# Changing a minibinder against ribosomal protein bL9

The target is bL9, a protein of the large ribosomal subunit, from Candidatus Wolfebacteria. The sequence used here may cover just one domain.

Target sequence: MRIILLQDVRKLGKKYDIKEVSEGYARNFLIPKGLAKFADKTSAKGILEQKKIIEKKRENIKMATDEIIKKISGKEFHFYIPAGENKSIFKPVTKKDILEIIGNNLNSMPENTKDEIISKIKLDLPRSLKILGSHTIAAKLEDKKFEIKVILNQDGIN

The starting design is a 63-residue minibinder: SLEGLTPLERRNPKPRAVAREMARSEDKNETESAIDFFEEEGFPVLARRLKEAYLRRFGEPVP

This is the structural model for those sequences.
Amino acid sequence: MRIILLQDVRKLGKKYDIKEVSEGYARNFLIPKGLAKFADKTSAKGILEQKKIIEKKRENIKMATDEIIKKISGKEFHFYIPAGENKSIFKPVTKKDILEIIGNNLNSMPENTKDEIISKIKLDLPRSLKILGSHTIAAKLEDKKFEIKVILNQDGIN
Amino acid sequence: SLEGLTPLERRNPKPRAVAREMARSEDKNETESAIDFFEEEGFPVLARRLKEAYLRRFGEPVP
């Protein structure tokens, strides 16, 4: 008897799996408990469409992740920091500031996808940047590692 | 047989019918999920008998 699982059933399968099971087990346990329903053409088609949407979303995220890494890996992001009397940096450059400038360099992507992926970038930045010059920052997105360069420039008089 | 069953198992024919069906099943996963159900629903003798049938049928104890 073919059934569609309506929730995860331990040892048997995951929600929306189509399984072949014994008729008595399905009719006397799985179906009455709301754990499964009979797999007809209409129900099976709806489940396949939901699985296809989920799989396509995962593929799109993977492709977008790879594209983002290609665009930003090894790239230089320039900040212009106002200097004080002693040429000290008044406001450190934070992880948030770095993620924001990365997002501004990815304008060719849909905003919702861009924001979701950028929020998942992990920067190896234990402390905000306080020193002028070049900083190489290790980054991770999904299970892929890359580096970016953050250049802190002293804001000119002009 | 009804001998050795708990009072709950004796008065519930559907779990007993499922247990007989599962004892003949060649599907390990289906049988394992049914054993889990019998334990959760308070059918300990049916669960034990199915574990014994599983061992005889598949040559290994229920994981």

The site on the target centres on a helical stretch bearing Gly24, Tyr25, Asn28, Phe29 and Lys33. Beside it lie a strand holding Glu20 and Val21, and loops that supply Val9, Arg10, Lys11, Ser22 and Leu35. The binder faces this surface with its second and third helices.

Nothing here was measured: all structures and outcomes come from a predictive model. Each mutant is made from, and compared with, the best design so far, called the working design. Changes always refer to binder residues.

## 1. What does p.Glu21Ser + p.Ser33Phe do?

Glu21, in the binder's second helix, lies against target Ser22 and Gly24 and hydrogen-bonds to the backbone of Gly24 and Tyr25. Ser33, in the third helix, hydrogen-bonds to target Tyr25.

The mutant scores far below the starting design and is dropped. The model finds no reliable placement for it. Serine may be too short to replace the glutamate, and phenylalanine may crowd a spot that held a small hydroxyl group.

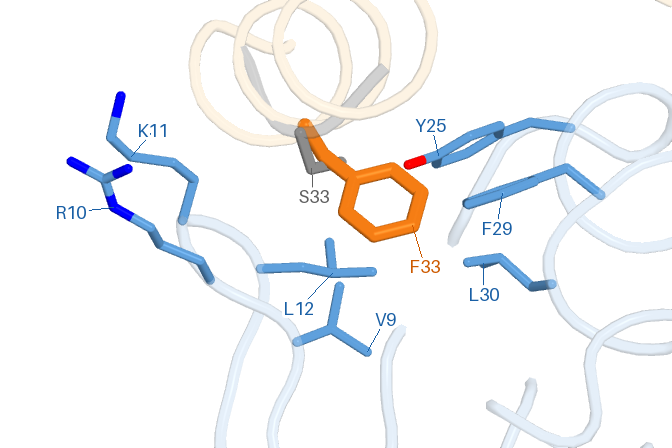
The p.Ser33Phe change, overlaid on the earlier pose near target Lys11, Tyr25 and Phe29, with the old side chain gray, the new one orange and target residues blue. Only one of the repeated predictions is pictured each time, with dashes for its possible hydrogen bonds; the text follows the consensus of the predictions, so the two can differ.

## 2. How does p.Glu32Tyr + p.Ser33Arg fare?

Binder Glu32 forms a salt bridge with target Lys11, while its neighbour Ser33 bonds to target Tyr25.

A large loss of affinity is predicted, so the starting design stays. The binding mode becomes uncertain. The pair removes a negative charge and adds a positive one near target Arg10 and Lys11, which plausibly turns attraction into repulsion.

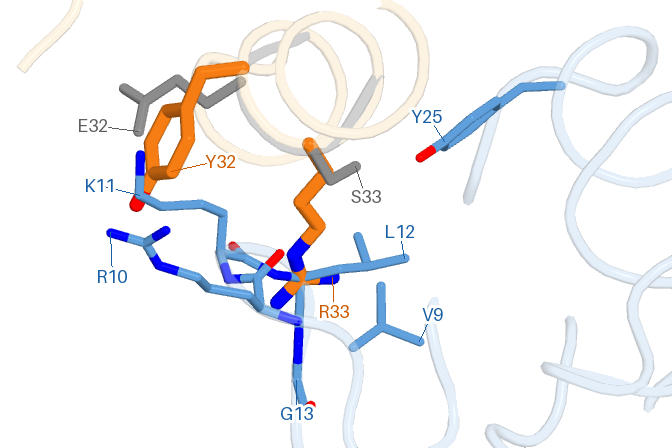
The p.Glu32Tyr + p.Ser33Arg changes, overlaid on the earlier pose by target Arg10, Lys11 and Tyr25.

## 3. What comes of p.Glu26Asn + p.Glu41Tyr?

Glu26 sits in a binder loop without lasting contact with the target. Glu41, in the third helix, makes a salt bridge with target Lys33.

This mutant scores above the starting design and becomes the working design. Tyr41 gives up the salt bridge and rests against target Phe29. Asn26 stays clear of the target, and binder Glu30 loses its packing against target Val21 and Ser22. Contact between the two aromatic rings is a likely source of the gain, though neither change is tested alone.

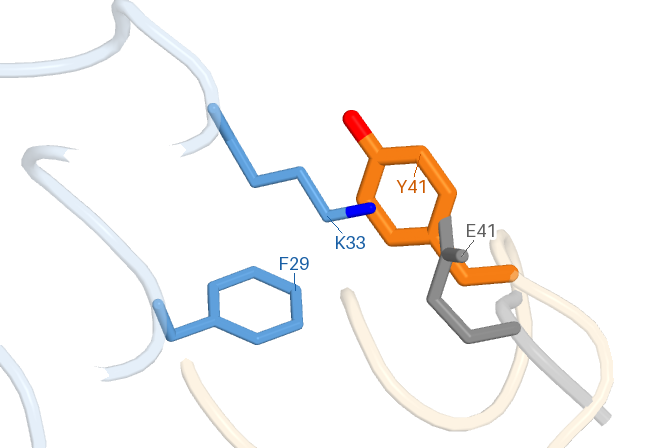
The p.Glu41Tyr change beside target Phe29 and Lys33.

## 4. What happens with p.Ser33Met + p.Phe37Tyr?

Binder Ser33 holds its hydrogen bond to target Tyr25. One helical turn along, Phe37 nestles among target Val9, Phe29 and Leu35.

The pair is expected to reduce affinity sharply and is not kept. No dependable complex emerges. Methionine lacks serine's hydroxyl, while tyrosine brings one to a greasy patch where it may find no partner.

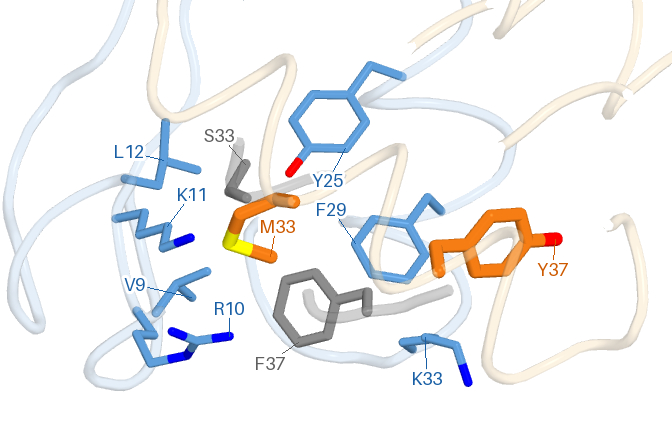
The p.Ser33Met + p.Phe37Tyr changes near target Val9, Lys11, Tyr25 and Phe29.

## 5. Where does p.Glu30Pro + p.Ala34Asp lead?

Glu30, in the binder's third helix, hydrogen-bonds to both the backbone and side chain of target Ser22 and leans on Tyr25. Binder Ala34 also touches that tyrosine and bonds to it through its own backbone.

Scoring far below the working design, the mutant is set aside. Its position on the target is unresolved. Proline cannot supply the glutamate's side-chain hydrogen bonds, and aspartate would probably press a charge against the tyrosine ring.

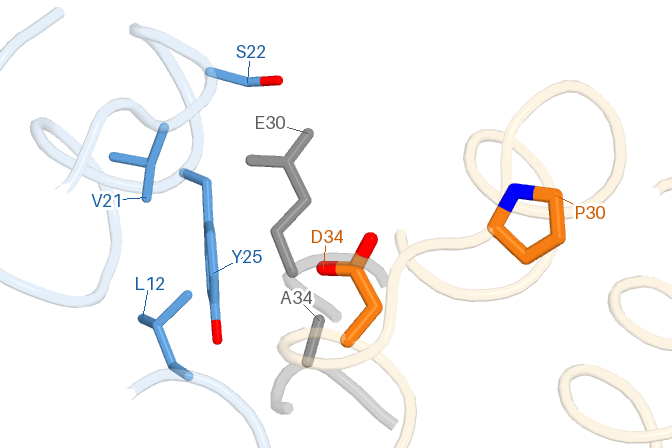
The p.Glu30Pro + p.Ala34Asp changes, overlaid on the earlier pose by target Val21, Ser22 and Tyr25.

## 6. What is the effect of p.Met22Leu + p.Lys28Arg?

Met22, in the binder's second helix, lies against target Tyr25. Lys28, in the third, has no stable partner on the target.

The changes are expected to enhance affinity, and both are carried forward. Leu22 keeps the contact with the tyrosine, Arg28 remains outside the interface, and binder Glu30 regains its packing on target Val21 and Ser22. Leucine is less flexible than methionine and may seat the ring more firmly, but the contacts do not show which change matters.

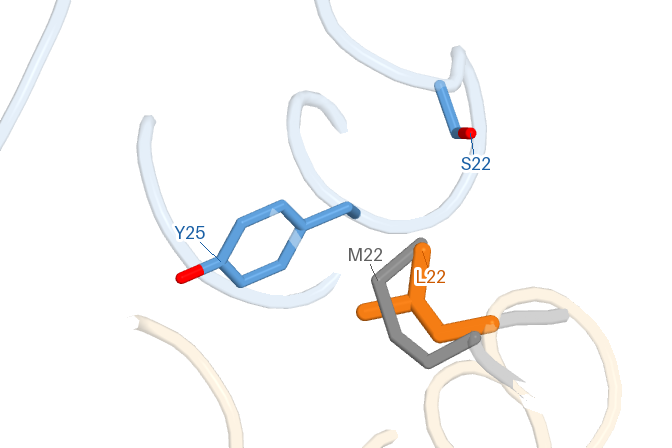
The p.Met22Leu change next to target Ser22 and Tyr25.

## 7. How does the model treat p.Val18Leu + p.Glu21Arg?

Val18, in the binder's second helix, fits against target Tyr25 and Asn28. Binder Glu21 bonds to the backbone of target Gly24 and Tyr25.

Predicted affinity falls steeply, and the working design is unchanged. The model cannot place this mutant with confidence. Backbone NH groups at the start of a helix favour an acceptor such as glutamate, a role arginine cannot fill. The larger leucine could add crowding.

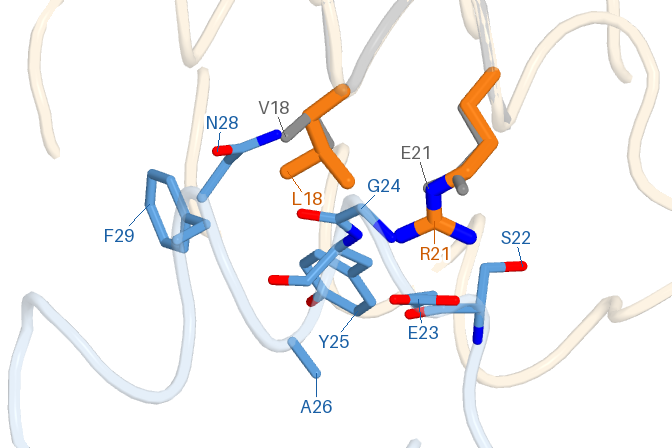
The p.Val18Leu + p.Glu21Arg changes, overlaid on the earlier pose by target Gly24, Tyr25 and Asn28.

## 8. What follows from p.Val18Tyr + p.Glu32Trp?

Binder Val18 touches target Tyr25 and Asn28, and Glu32 pairs with the positive charge of target Lys11.

The result scores far below the working design, so neither change stays. There is no trustworthy pose to inspect. Tyrosine may be too big for the space valine occupies, and tryptophan cannot form the salt bridge.

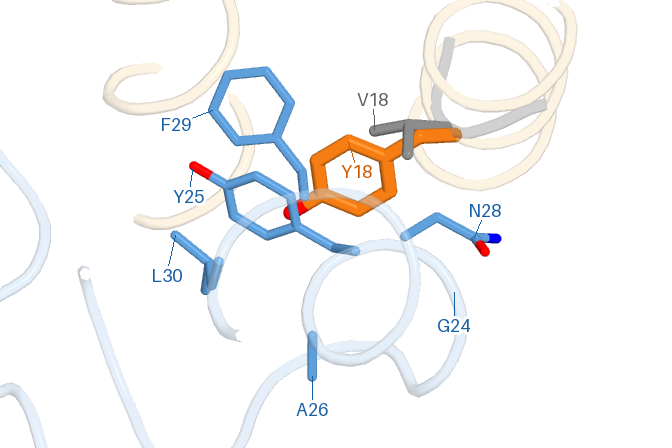
The p.Val18Tyr change, overlaid on the earlier pose near target Tyr25, Asn28 and Phe29.

## 9. What about p.Leu22Met + p.Tyr41Thr?

Binder Leu22 rests on target Tyr25. In the working design, Tyr41 now reaches target Lys33 as well as Phe29.

This mutant is expected to reduce affinity greatly and is discarded. Its docking is uncertain. Methionine at position 22 was compatible with earlier complexes, so suspicion falls more on Thr41. Short and branched, threonine offers neither tyrosine's ring nor the original glutamate's charge, and it suits helices poorly.

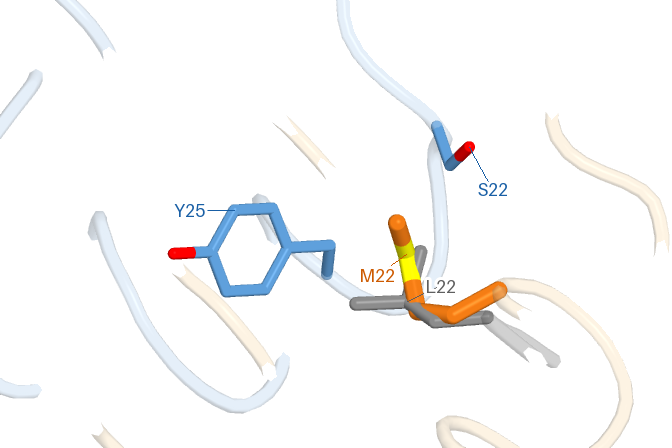
The p.Leu22Met change alongside target Ser22 and Tyr25.

## 10. How does p.Thr31Val + p.Phe37Leu compare?

Thr31, in the binder's third helix, makes no persistent target contact. Binder Phe37 fills the hydrophobic patch formed by target Val9, Phe29 and Leu35.

The mutant scores above the working design and takes its place. Leu37 touches the same residues, and Val31 stays off the target. Binder Ser33 gains contact with target Lys11 and binder Phe43 with target Phe29, while Glu30 again loses its packing on target Val21 and Ser22. A smaller hydrophobic side chain may let the helix settle closer, although Val31 could contribute through the binder's own fold.

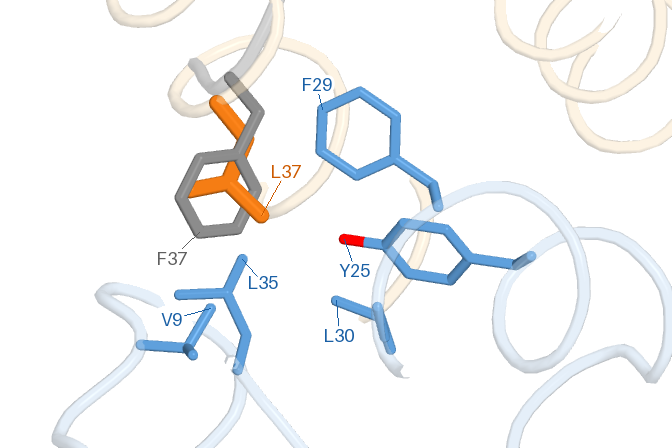
The p.Phe37Leu change among target Val9, Phe29 and Leu35.

## 11. What does p.Glu21Asp + p.Glu30Asp bring?

These binder glutamates hydrogen-bond to one short stretch of the target: Glu21 to the backbone of Gly24 and Tyr25, and Glu30 to Ser22.

The model predicts much weaker binding, and both glutamates are retained. It gives no convincing arrangement of the two proteins. Aspartate has the same charge but is one carbon shorter, which suggests that reach matters at one or both positions.

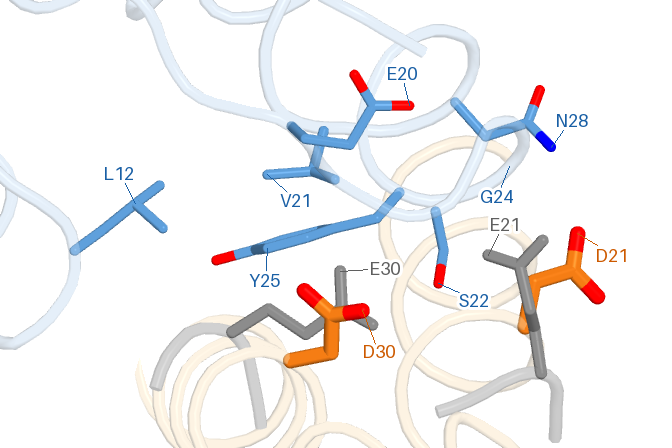
The p.Glu21Asp + p.Glu30Asp changes, overlaid on the earlier pose by target Ser22, Gly24 and Tyr25.

## 12. What results from p.Glu21Thr + p.Phe38Gly?

Binder Glu21 meets the target backbone at Gly24 and Tyr25. Phe38, in the third helix, lies against target Phe29.

This pair scores far below the working design and goes no further. Its pose is unreliable. Threonine probably falls short of the backbone, while glycine removes an aromatic contact and tends to loosen helices.

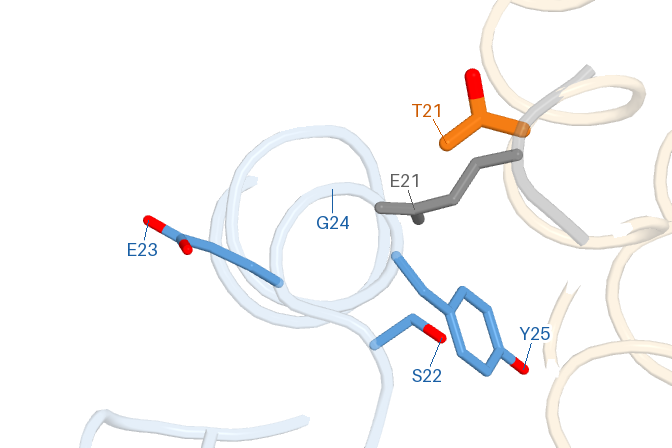
The p.Glu21Thr change, overlaid on the earlier pose near target Ser22, Gly24 and Tyr25.

## 13. How does p.Asp27Asn + p.Glu30His turn out?

Asp27, in a binder loop, only grazes target Glu20. Binder Glu30 bonds to target Ser22 and touches Tyr25.

Affinity is expected to drop substantially, leaving the working design in place. The model settles on no clear complex. Since Asp27 has so little contact, histidine is the likelier cause: its rigid ring may not reproduce the glutamate's hydrogen bonds. An effect of Asn27 on the loop remains possible.

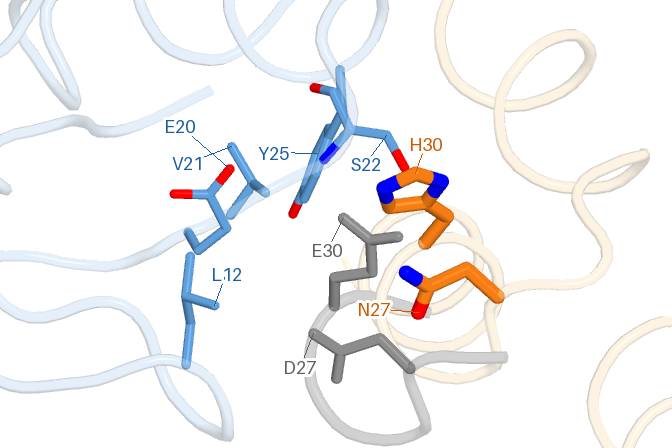
The p.Asp27Asn + p.Glu30His changes, overlaid on the earlier pose by target Glu20, Ser22 and Tyr25.

## 14. What happens with p.Ser33Thr + p.Tyr41Phe?

Binder Ser33 touches target Lys11 and hydrogen-bonds to Tyr25. Binder Tyr41 now spans target Phe29, Lys33 and Leu35.

Although both changes are conservative, the mutant scores far below the working design and is rejected. With no firm pose, the contacts offer no explanation. Threonine's extra methyl group may not fit, or the hydroxyl of Tyr41 may matter more than its packing role suggests.

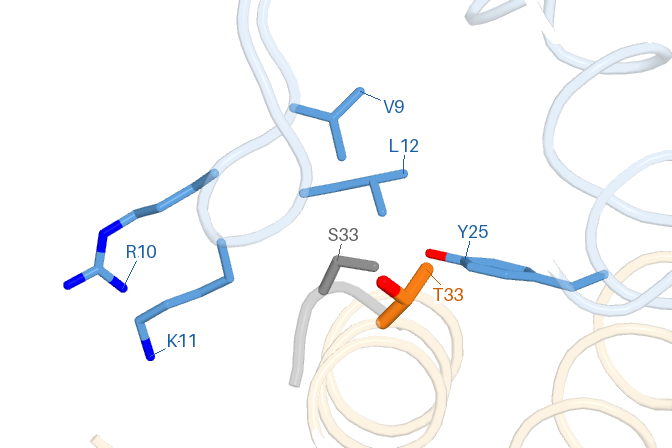
The p.Ser33Thr change, overlaid on the earlier pose near target Lys11 and Tyr25.

## 15. Where does p.Ser33Asn + p.Ala34His land?

Ser33 and Ala34 are small binder neighbours that both hydrogen-bond to target Tyr25, the alanine through its backbone.

They are both kept, because the mutant is expected to reduce affinity severely. It has no well-defined binding mode. Both replacements can form hydrogen bonds, but their bulk may hold the tyrosine away from the binder's helix.

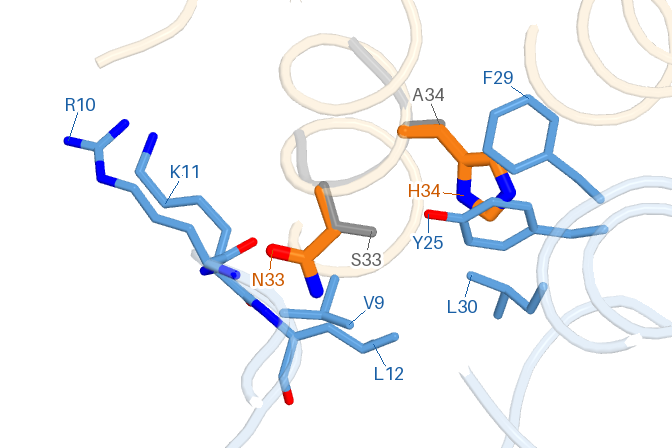
The p.Ser33Asn + p.Ala34His changes, overlaid on the earlier pose by target Lys11, Tyr25 and Phe29.

## 16. What is the effect of p.Lys14Ala + p.Phe38Ser?

Lys14, in the binder's second helix, lies against target Asn28, and binder Phe38 contacts target Phe29.

The mutant scores far below the working design and is not adopted. Its placement is again doubtful. Both changes remove packing surface. This is also another large loss involving Phe38, which hints that its ring is important, though it is never changed alone.

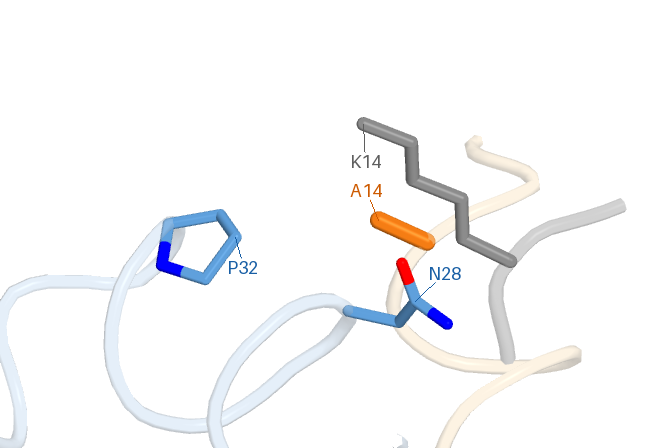
The p.Lys14Ala change, overlaid on the earlier pose near target Asn28 and Pro32.

## 17. What comes of p.Glu30Gln + p.Asp36Glu?

Binder Glu30 bonds to target Ser22 and rests on Tyr25. Asp36, also in the third helix, forms a salt bridge with target Arg10.

The mutant scores about level with the working design, which stays. Gln30 hydrogen-bonds to the backbone of target Glu20 and Ser22 and packs against Val21 and Tyr25. Glu36 preserves the salt bridge and also lies against target Arg10. Position 30 therefore seems to need glutamate's length and hydrogen bonding more than its charge.

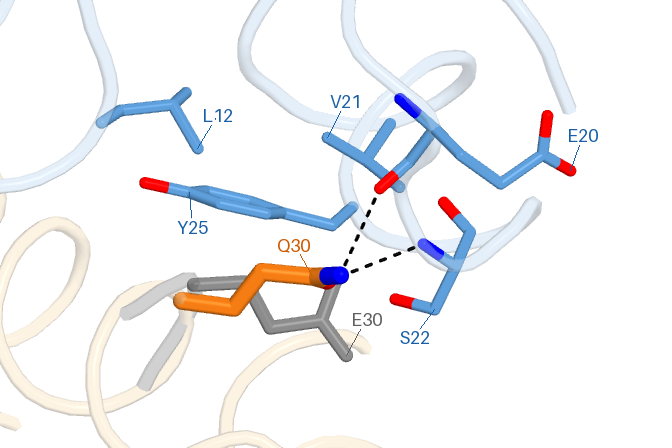
The p.Glu30Gln change among target Glu20, Val21, Ser22 and Tyr25.

## What does this target want from a binder?

The best design overall is mutant 10, which carries p.Met22Leu + p.Glu26Asn + p.Lys28Arg + p.Thr31Val + p.Phe37Leu + p.Glu41Tyr. It scores far above the starting design, and its interface is predicted with confidence.

Final sequence: SLEGLTPLERRNPKPRAVARELARSNDRNEVESAIDLFEEYGFPVLARRLKEAYLRRFGEPVP

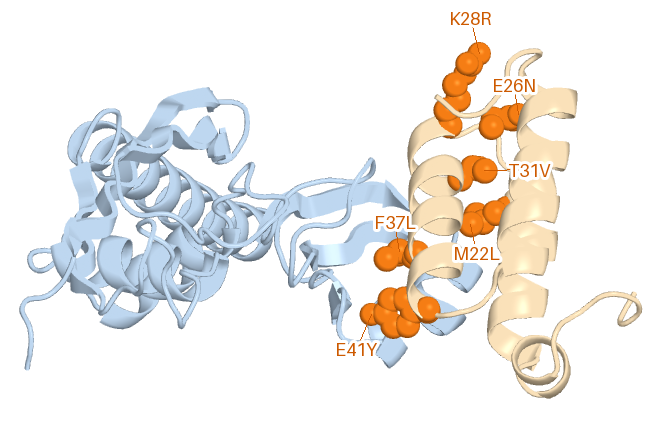
The final complex, with the target pale blue, the binder pale orange and side chains that differ from the start as orange spheres.

Every mutant combines two changes, so preferences at single positions are inferences. The predictions favor a close fit around target Tyr25, with compact hydrophobic residues at binder positions 18 and 22, serine at 33 and alanine at 34. Every mutant that enlarges position 18, 33 or 34 scores far lower.

Target Phe29 and the adjoining Val9 and Leu35 appear to want hydrophobic cover, supplied by binder Leu37, Phe38, Tyr41 and Phe43. Leucine or phenylalanine fits at 37, and tyrosine is the favored choice at 41.

For the polar contacts, the predictions favor glutamate at binder position 21, reaching the backbone of target Gly24 and Tyr25, and glutamate or glutamine at 30, reaching target Ser22. Acidic residues at 32 and 36 complement target Lys11 and Arg10, while binder Lys14 covers target Asn28.

The changes to avoid, by these predictions, are added bulk around target Tyr25, shorter side chains at binder positions 21 and 30, positive charge at 21 or 33, loss of the acid at 32, and small residues at 38 or 41.